User: The target is glucans biosynthesis protein D from Gammaproteobacteria: MNTNPEKWARRFAVDFVGGDLKAAAPKGIEPVITLSSGEAKQIEILYIEPIDGYRIQFDWYPTSDSTDPVDMRMYLRCQGDAISETWLYQYFPPAPDKRQYVDDRVMS

The starting nanobody is: QLQLVESGGGLVQAGGSMRLSCAASGSISNYIMGWHRQAPGKQRELVAAILGRDESYDDSVKGRFTISRDNTKNTVYLQMNSLKVEDTAVYYCARAKFPTNDYDYWGQGTQVTVSS

The predicted pose of the binder on its target:
Amino acid sequence: MNTNPEKWARRFAVDFVGGDLKAAAPKGIEPVITLSSGEAKQIEILYIEPIDGYRIQFDWYPTSDSTDPVDMRMYLRCQGDAISETWLYQYFPPAPDKRQYVDDRVMS
Amino acid sequence: QLQLVESGGGLVQAGGSMRLSCAASGSISNYIMGWHRQAPGKQRELVAAILGRDESYDDSVKGRFTISRDNTKNTVYLQMNSLKVEDTAVYYCARAKFPTNDYDYWGQGTQVTVSS
């Protein structure tokens, strides 16, 4: 098992909107993230004014060299109660030899 | 270090109105700002909270109190209408880092006294 989580990561951003979320947000909200493999780190929640909603960002870190699909599930809770629909996504990680940071200054 | 300073408290007759202000020494954008109150012998309780355009109120003040903010002045307001004797308390302004409701910066408090 690879125990070096800073080697390479993929960032995800997911937007949530809706009335239940807006009523709950001033009381605090918690993302609940479930992954079939790897780890979620650097989890942040931001208010996004143009959509009047909330963006959850996280970095996905592999814990192995596997290229098997990663099933991802996320929803938001307030005081123990689910207050959003569930986001579902299947991510296909690249092969290990393709796992390196892309420098946008070089590619653009 | 962030400082929060409340103002606007005082003595008011029941049925009256009062507006509290909370001036912050730094940005309040992307933070939960809350008004709490503590009456003698009681626990401190959240009265109203605001995040962006979203507002939350304790049931005891809904329809009577309005929380608002001005991000350009780093100021939070609590407009209190139809005041009752049971609203008598020290009112505290506080900030929590979104997404949690762990308030970690508190003002000194301002006394609101509602006479019958």
């Amino acid at each position: 098992m690879n125990t070096n989580p800073e080697k390479w990561a993929r960032r995800f951003a997911v937007d949530f909107v809706g009335g239940d979320l807006k009523a709950a947000a001033p009381k605090g909200i918690e993302p609940v993230i479930t992954l079939s493999s790897g780890e979620a780190k650097q989890i942040e929640i931001l208010y996004i004014e143009p959509i009047d909603g909330y963006r959850i960002q996280f970095d996905w870190y592999p814990t192995s060299d596997s290229t098997d699909p990663v099933d991802m599930r996320m929803y938001l809770r307030c005081q123990g109660d689910a207050i959003s629909e569930t986001w579902l996504y299947q991510y296909f990680p690249p092969a290990p030899d393709k796992r390196q940071y892309v420098d946008d200054r070089v590619m653009s | 270090q962030l400082q929060l300073v409340e103002s606007g408290g005082g003595l008011v007759q029941a049925g009256g109105s009062m507006r509290l202000s909370c001036a912050a020494s730094g940005s309040i954008s992307n933070y939960i700002m809350g008004w709490h109150r503590q009456a003698p012998g009681k626990q401190r309780e959240l009265v109203a909270a605001i995040l962006g355009r979203d507002e939350s109120y304790d049931d005891s003040v809904k329809g009577r109190f309005t929380i608002s903010r001005d991000n350009t002045k780093n100021t939070v307001y609590l407009q209190m209408n139809s005041l009752k004797v049971e609203d008598t308390a020290v009112y505290y302004c506080a900030r929590a880092k979104f997404p949690t409701n762990d308030y970690d910066y508190w003002g000194q408090g301002t006394q609101v006294t509602v006479s019958s």

Where do they meet?

Advisor: The site spans the target's helical Lys22, Ala25, Pro26 and Lys27, loop residue Ile29, and strand residues including Ile45 and Tyr54. The binder's CDR2 gathers around target Pro26, while CDR3 lies against target Ile29 and Ile45. Numbering is sequential along each chain, not an antibody scheme. All structures and binding effects here are computed, with no experimental test.

User: How does changing binder leucine 51 to tryptophan and serine 56 to threonine alter recognition?

Advisor: Predicted recognition worsens sharply. Both original CDR2 residues rest on target Pro26, and the candidate has no reliable pose. Tryptophan may be too bulky, but the two effects cannot be separated.

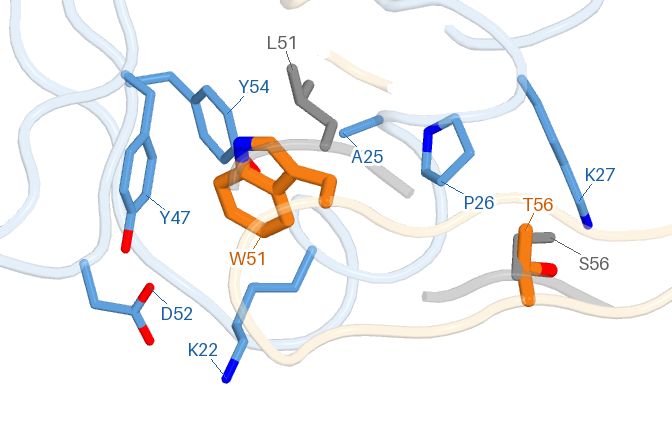
Leucine 51 to tryptophan and serine 56 to threonine, with old side chains gray, new ones orange, and target residues, including Pro26 and Tyr54, blue. In every panel, a dashed line is a polar contact in that particular model; only those that persist from model to model count as bonds in the text.

User: Does proline 99 to leucine gain or lose affinity?

Advisor: Neither; predicted affinity is about conserved, and proline stays. In CDR3, leucine keeps the contact with target Ile45 but loses the backbone hydrogen bond to Ile29. A bond to target Lys27 also goes, perhaps offset by new contacts with target Leu46 and Tyr54.

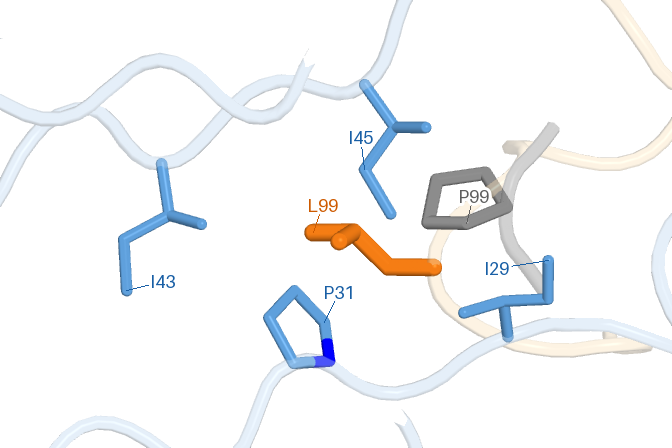
Proline 99 to leucine, near target Ile29 and Ile45.

User: Should isoleucine 32 to phenylalanine with arginine 53 to lysine go into affinity maturation?

Advisor: No; the pair is predicted to undermine binding severely. Binder Ile32, in CDR1, sits against target Pro26, while binder Arg53 only grazes the target. No convincing complex forms, possibly because the ring crowds that proline.

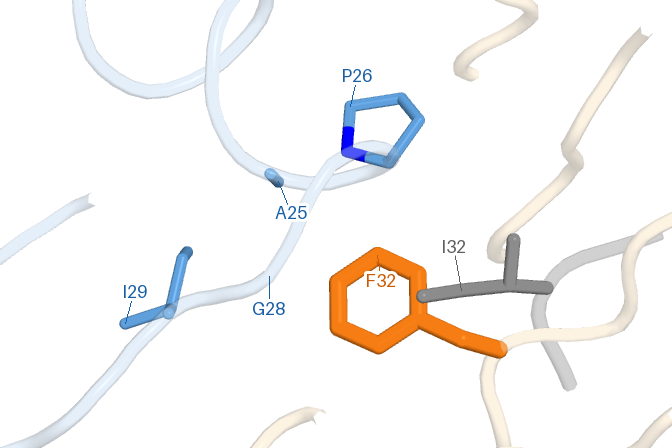
Isoleucine 32 to phenylalanine, near target Ala25 and Pro26.

User: Sort isoleucine 50 to arginine with arginine 53 to glycine: stronger, weaker or no change.

Advisor: A weaker binder, by prediction. Both original residues only skim the target, so their contacts do not explain why the pose becomes uncertain.

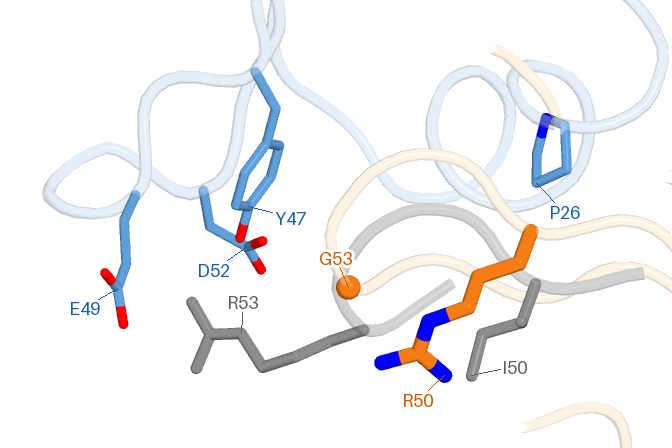
Isoleucine 50 to arginine and arginine 53 to glycine, with target Pro26, Tyr47 and Glu49.

User: How does alanine 49 to arginine with leucine 51 to tyrosine alter recognition?

Advisor: Modelled recognition worsens greatly. Both original side chains make nonpolar contact with target Pro26. The candidate cannot be placed reliably, suggesting too little room for one or both larger replacements.

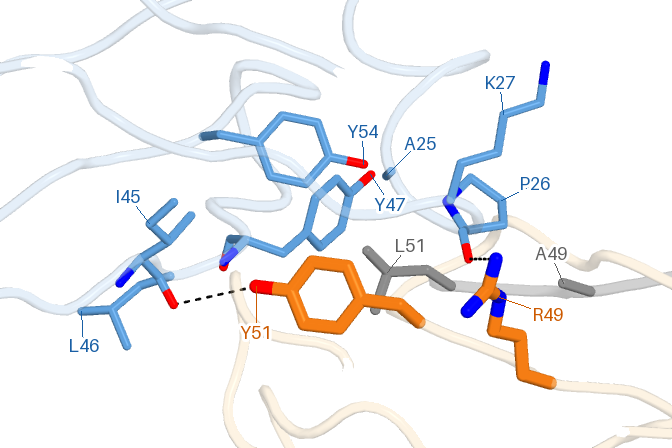
Alanine 49 to arginine and leucine 51 to tyrosine, near target Pro26 and Tyr54.

User: Does isoleucine 50 to methionine gain or lose affinity?

Advisor: Neither; computed affinity is roughly unchanged. Either side chain just brushes target Pro26, and the running best keeps isoleucine.

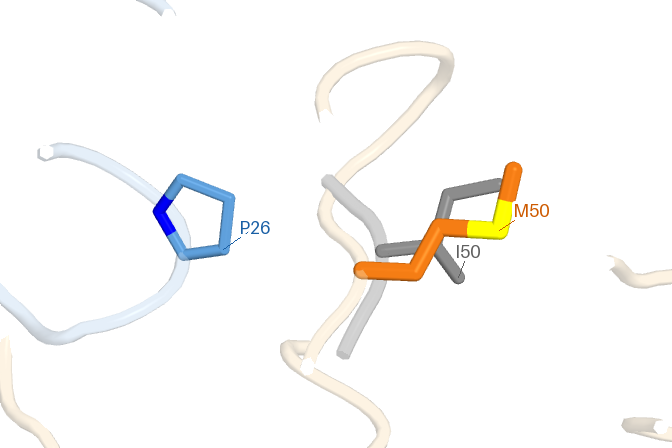
Isoleucine 50 to methionine, with target Pro26.

User: Should leucine 51 to aspartate go forward?

Advisor: No; it is expected to undermine binding badly. Leucine covers target Ala25, Pro26 and Tyr54, whereas aspartate yields no dependable pose. Burying a charge against this largely nonpolar patch is probably costly.

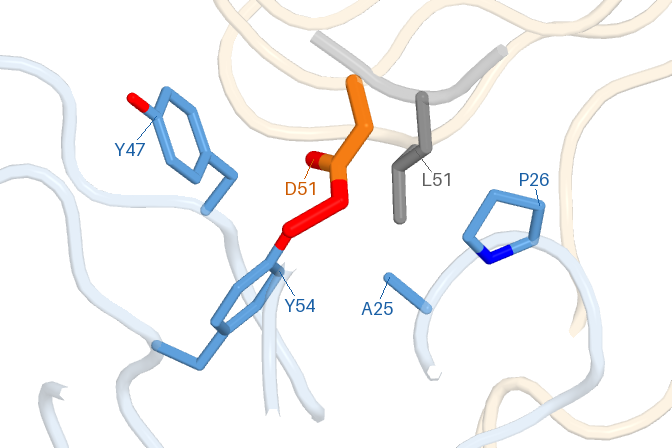
Leucine 51 to aspartate, near target Ala25, Pro26 and Tyr54.

User: Which bin fits alanine 49 to phenylalanine with phenylalanine 98 to glutamate?

Advisor: A much weaker predicted binder. Binder Ala49 meets target Pro26, and binder Phe98 meets target Ile29, Ile45 and Tyr54. Crowding at the first spot or charge at the second could explain why no clear pose emerges.

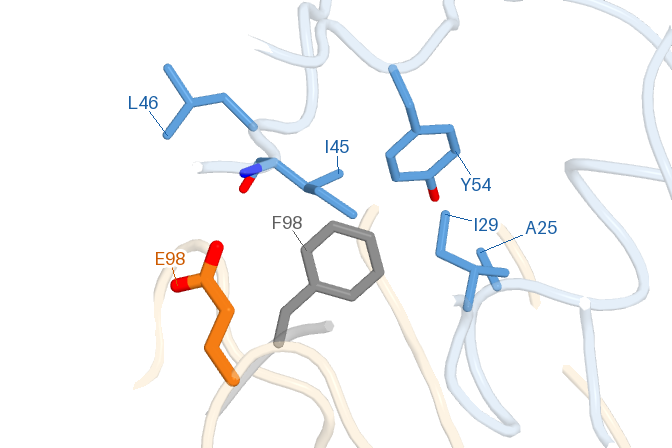
Phenylalanine 98 to glutamate, laid onto the earlier pose, near target Ile29, Ile45 and Tyr54.

User: How does leucine 51 to valine with phenylalanine 98 to isoleucine alter recognition?

Advisor: Predicted recognition improves greatly, making this the running best. Both smaller side chains keep their predecessors' packing partners. The backbone hydrogen bond to target Ile29 shifts from binder Pro99 to Ile98, and binder Asn30 gains one to the backbone of target Tyr47. Compact, branched hydrophobes may seat the loops better, though neither substitution can take sole credit.

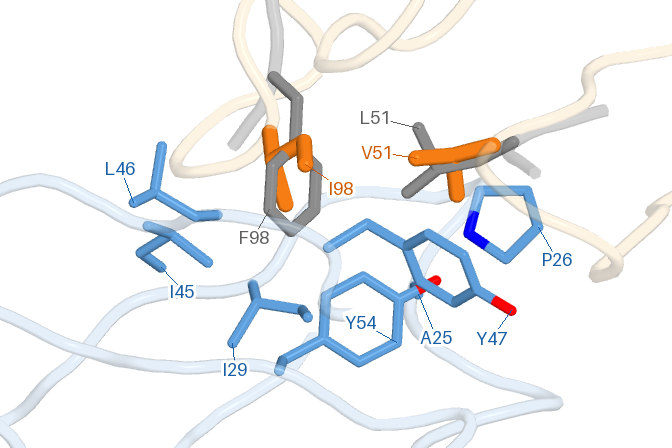
Leucine 51 to valine and phenylalanine 98 to isoleucine, near target Pro26, Ile29 and Tyr54.

User: Does serine 56 to threonine with tyrosine 103 to aspartate gain or lose affinity against the running best?

Advisor: It loses much predicted affinity. Threonine touches target Lys27 as well as Pro26, but aspartate gives up tyrosine's faint contact with that proline. Binder Ile98 and Asn101 lose their hydrogen bonds to target Ile29 and Lys27, suggesting that CDR3 is unsettled.

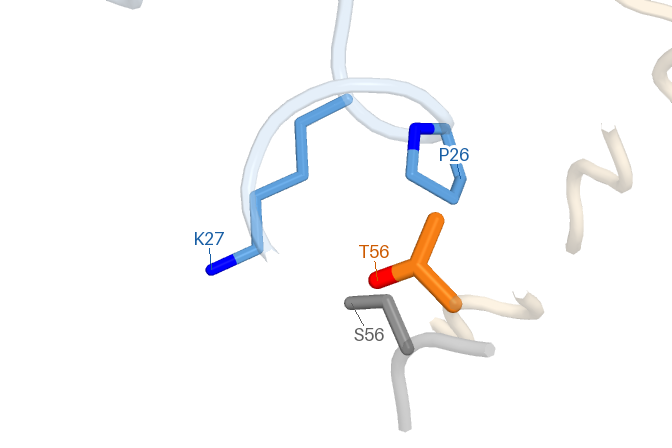
Serine 56 to threonine, near target Pro26 and Lys27.

User: Should isoleucine 32 to tryptophan with glycine 52 to alanine go forward?

Advisor: No; modelled binding suffers heavily. Binder Ile32 leans on target Pro26, and binder Gly52 grazes target Tyr47. Added bulk at either may be why the candidate lacks a credible pose.

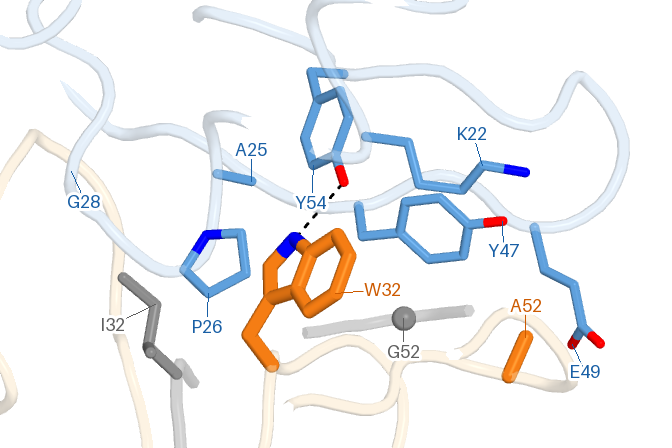
Isoleucine 32 to tryptophan and glycine 52 to alanine, near target Pro26 and Tyr47.

User: Sort isoleucine 50 to leucine: stronger, weaker or no change.

Advisor: Far weaker, by prediction. Losing a marginal contact with target Pro26 hardly explains this, especially as methionine is tolerated here in the starting design.

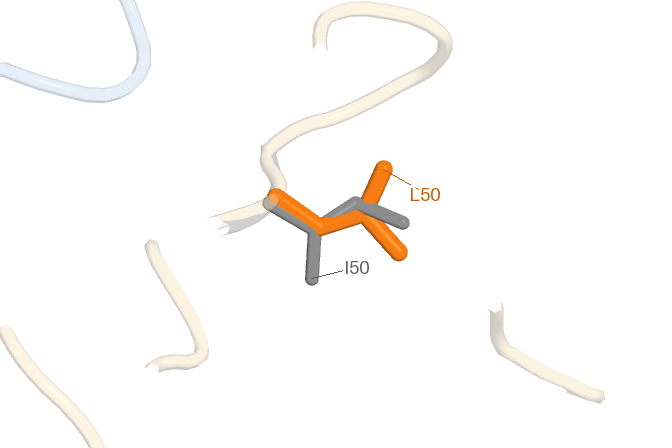
Isoleucine 50 to leucine, with no target residue close enough to draw.

User: How does glycine 52 to proline with arginine 53 to glycine alter recognition?

Advisor: Computed recognition worsens sharply. Both original residues touch target Tyr47 only lightly, yet the candidate has no trustworthy pose. Proline restricts a backbone and glycine loosens it, so CDR2 may change shape.

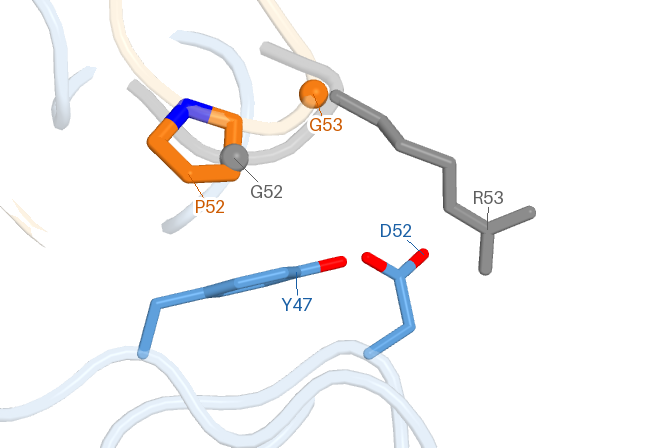
Glycine 52 to proline and arginine 53 to glycine, near target Tyr47 and Asp52.

User: Does asparagine 30 to aspartate gain or lose affinity?

Advisor: It loses predicted affinity. This CDR1 asparagine lies against target Leu46 and hydrogen-bonds to the Tyr47 backbone, while aspartate holds no lasting contact. The shapes are similar, so the missing amide donor or added charge probably matters.

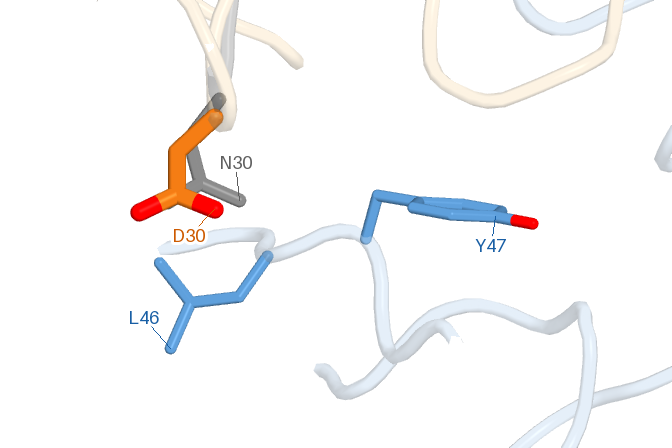
Asparagine 30 to aspartate, near target Leu46 and Tyr47.

User: Should asparagine 30 to phenylalanine go forward?

Advisor: No; it is predicted to undermine binding. The ring still meets target Leu46 but cannot hydrogen-bond to Tyr47, suggesting that packing alone is not enough here.

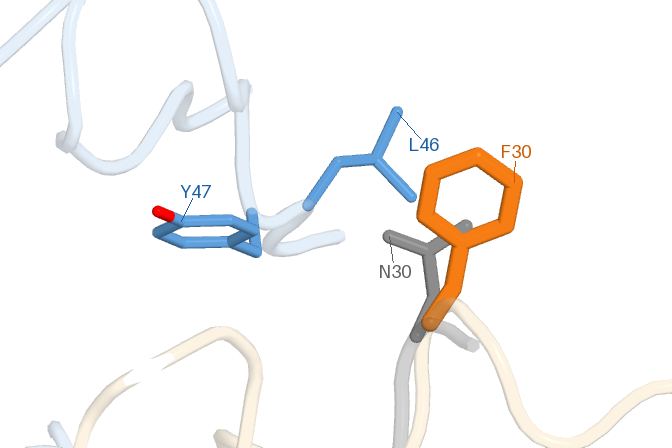
Asparagine 30 to phenylalanine, near target Leu46 and Tyr47.

User: Which bin fits proline 99 to glycine?

Advisor: A stronger predicted binder, and the new running best. Proline presses on target Ile45, whereas glycine only brushes it and Ile29. Binder Ile98 also loses its hold on target Ile29, and binder Asn101 its packing on target Lys27. The contacts do not explain the gain; flexibility may let CDR3 relax.

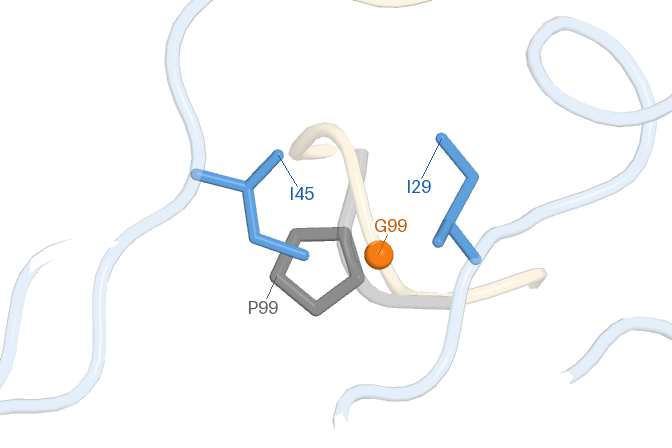
Proline 99 to glycine, near target Ile29 and Ile45.

User: How does glycine 52 to phenylalanine with glutamate 55 to threonine alter recognition?

Advisor: Modelled recognition worsens. The ring adds packing against target Tyr47 and Tyr54, while position 55 stays peripheral. However, binder Val51 and Ile98 lose target Tyr54, and binder Asn30 loses its hydrogen bond, so the ring may displace more useful contacts.

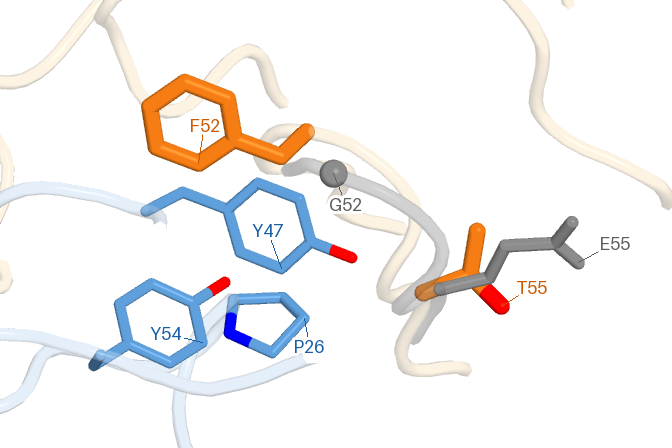
Glycine 52 to phenylalanine and glutamate 55 to threonine, with target Pro26, Tyr47 and Tyr54.

User: Does isoleucine 32 to valine with glutamate 55 to threonine gain or lose affinity?

Advisor: It gains predicted affinity and becomes the running best. Both positions only graze target Pro26 before and after, but binder Ile98 now reaches target Tyr47. Shorter side chains may allow a closer fit, though their separate contributions are unknown.

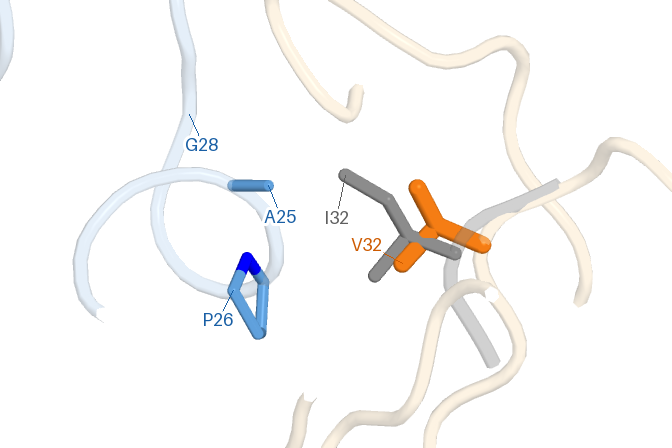
Isoleucine 32 to valine, near target Ala25 and Pro26.

User: Should asparagine 30 to tyrosine with asparagine 101 to methionine go forward?

Advisor: No; the pair is expected to undermine binding. Tyrosine merely skims target Tyr47, giving up the hydrogen bond there and the Leu46 contact. Methionine lies along target Pro26, Lys27 and Gly28 but forfeits bonds to the Ala25 and Pro26 backbone. Packing seems a poor exchange for these polar anchors.

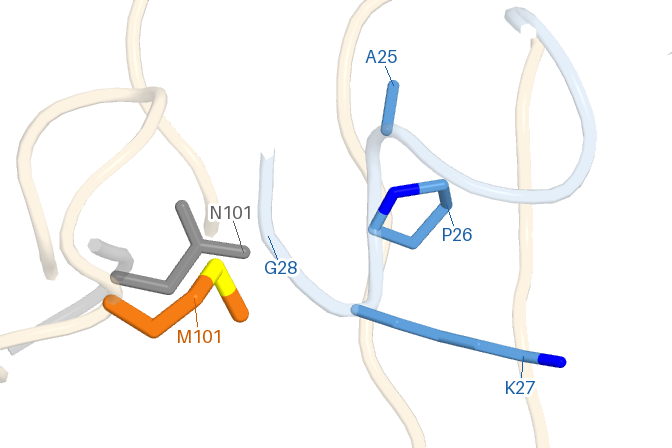
Asparagine 101 to methionine, near target Ala25, Pro26, Lys27 and Gly28.

User: Which design is best overall?

Advisor: The one carrying binder Val32, Val51, Thr55, Ile98 and Gly99. It has a confidently modelled interface and is predicted to bind far better than the start.

Its sequence is: QLQLVESGGGLVQAGGSMRLSCAASGSISNYVMGWHRQAPGKQRELVAAIVGRDTSYDDSVKGRFTISRDNTKNTVYLQMNSLKVEDTAVYYCARAKIGTNDYDYWGQGTQVTVSS

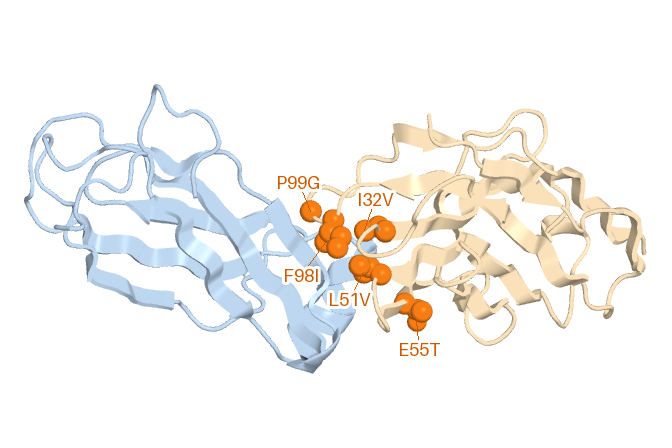
The final complex, with the target pale blue, the binder pale orange and side chains differing from the start as orange spheres.

User: What does this target want from a binder?

Advisor: The predictions favor compact hydrophobic side chains at the center: binder Val51 against target Ala25, Pro26 and Tyr54, and binder Ile98 against target Ile45, Leu46, Tyr47 and Tyr54. The binder's small Ala49 and Ser56 also meet target Pro26.

Around these, they favor hydrogen bonds to the target backbone: binder Asn30 to target Tyr47, binder Gly99 to target Ile29, and binder Asn101 to target Ala25 and Pro26. Binder Arg53 and Asp54 form modelled salt bridges with target Glu49 and Lys22, though no candidate isolates their value.

They disfavor aspartate at binder position 51, leucine at 50 and losing the amide at 30. Bulky residues at 32, 49, 51 and 52 also look unwelcome, although that evidence comes only from paired substitutions.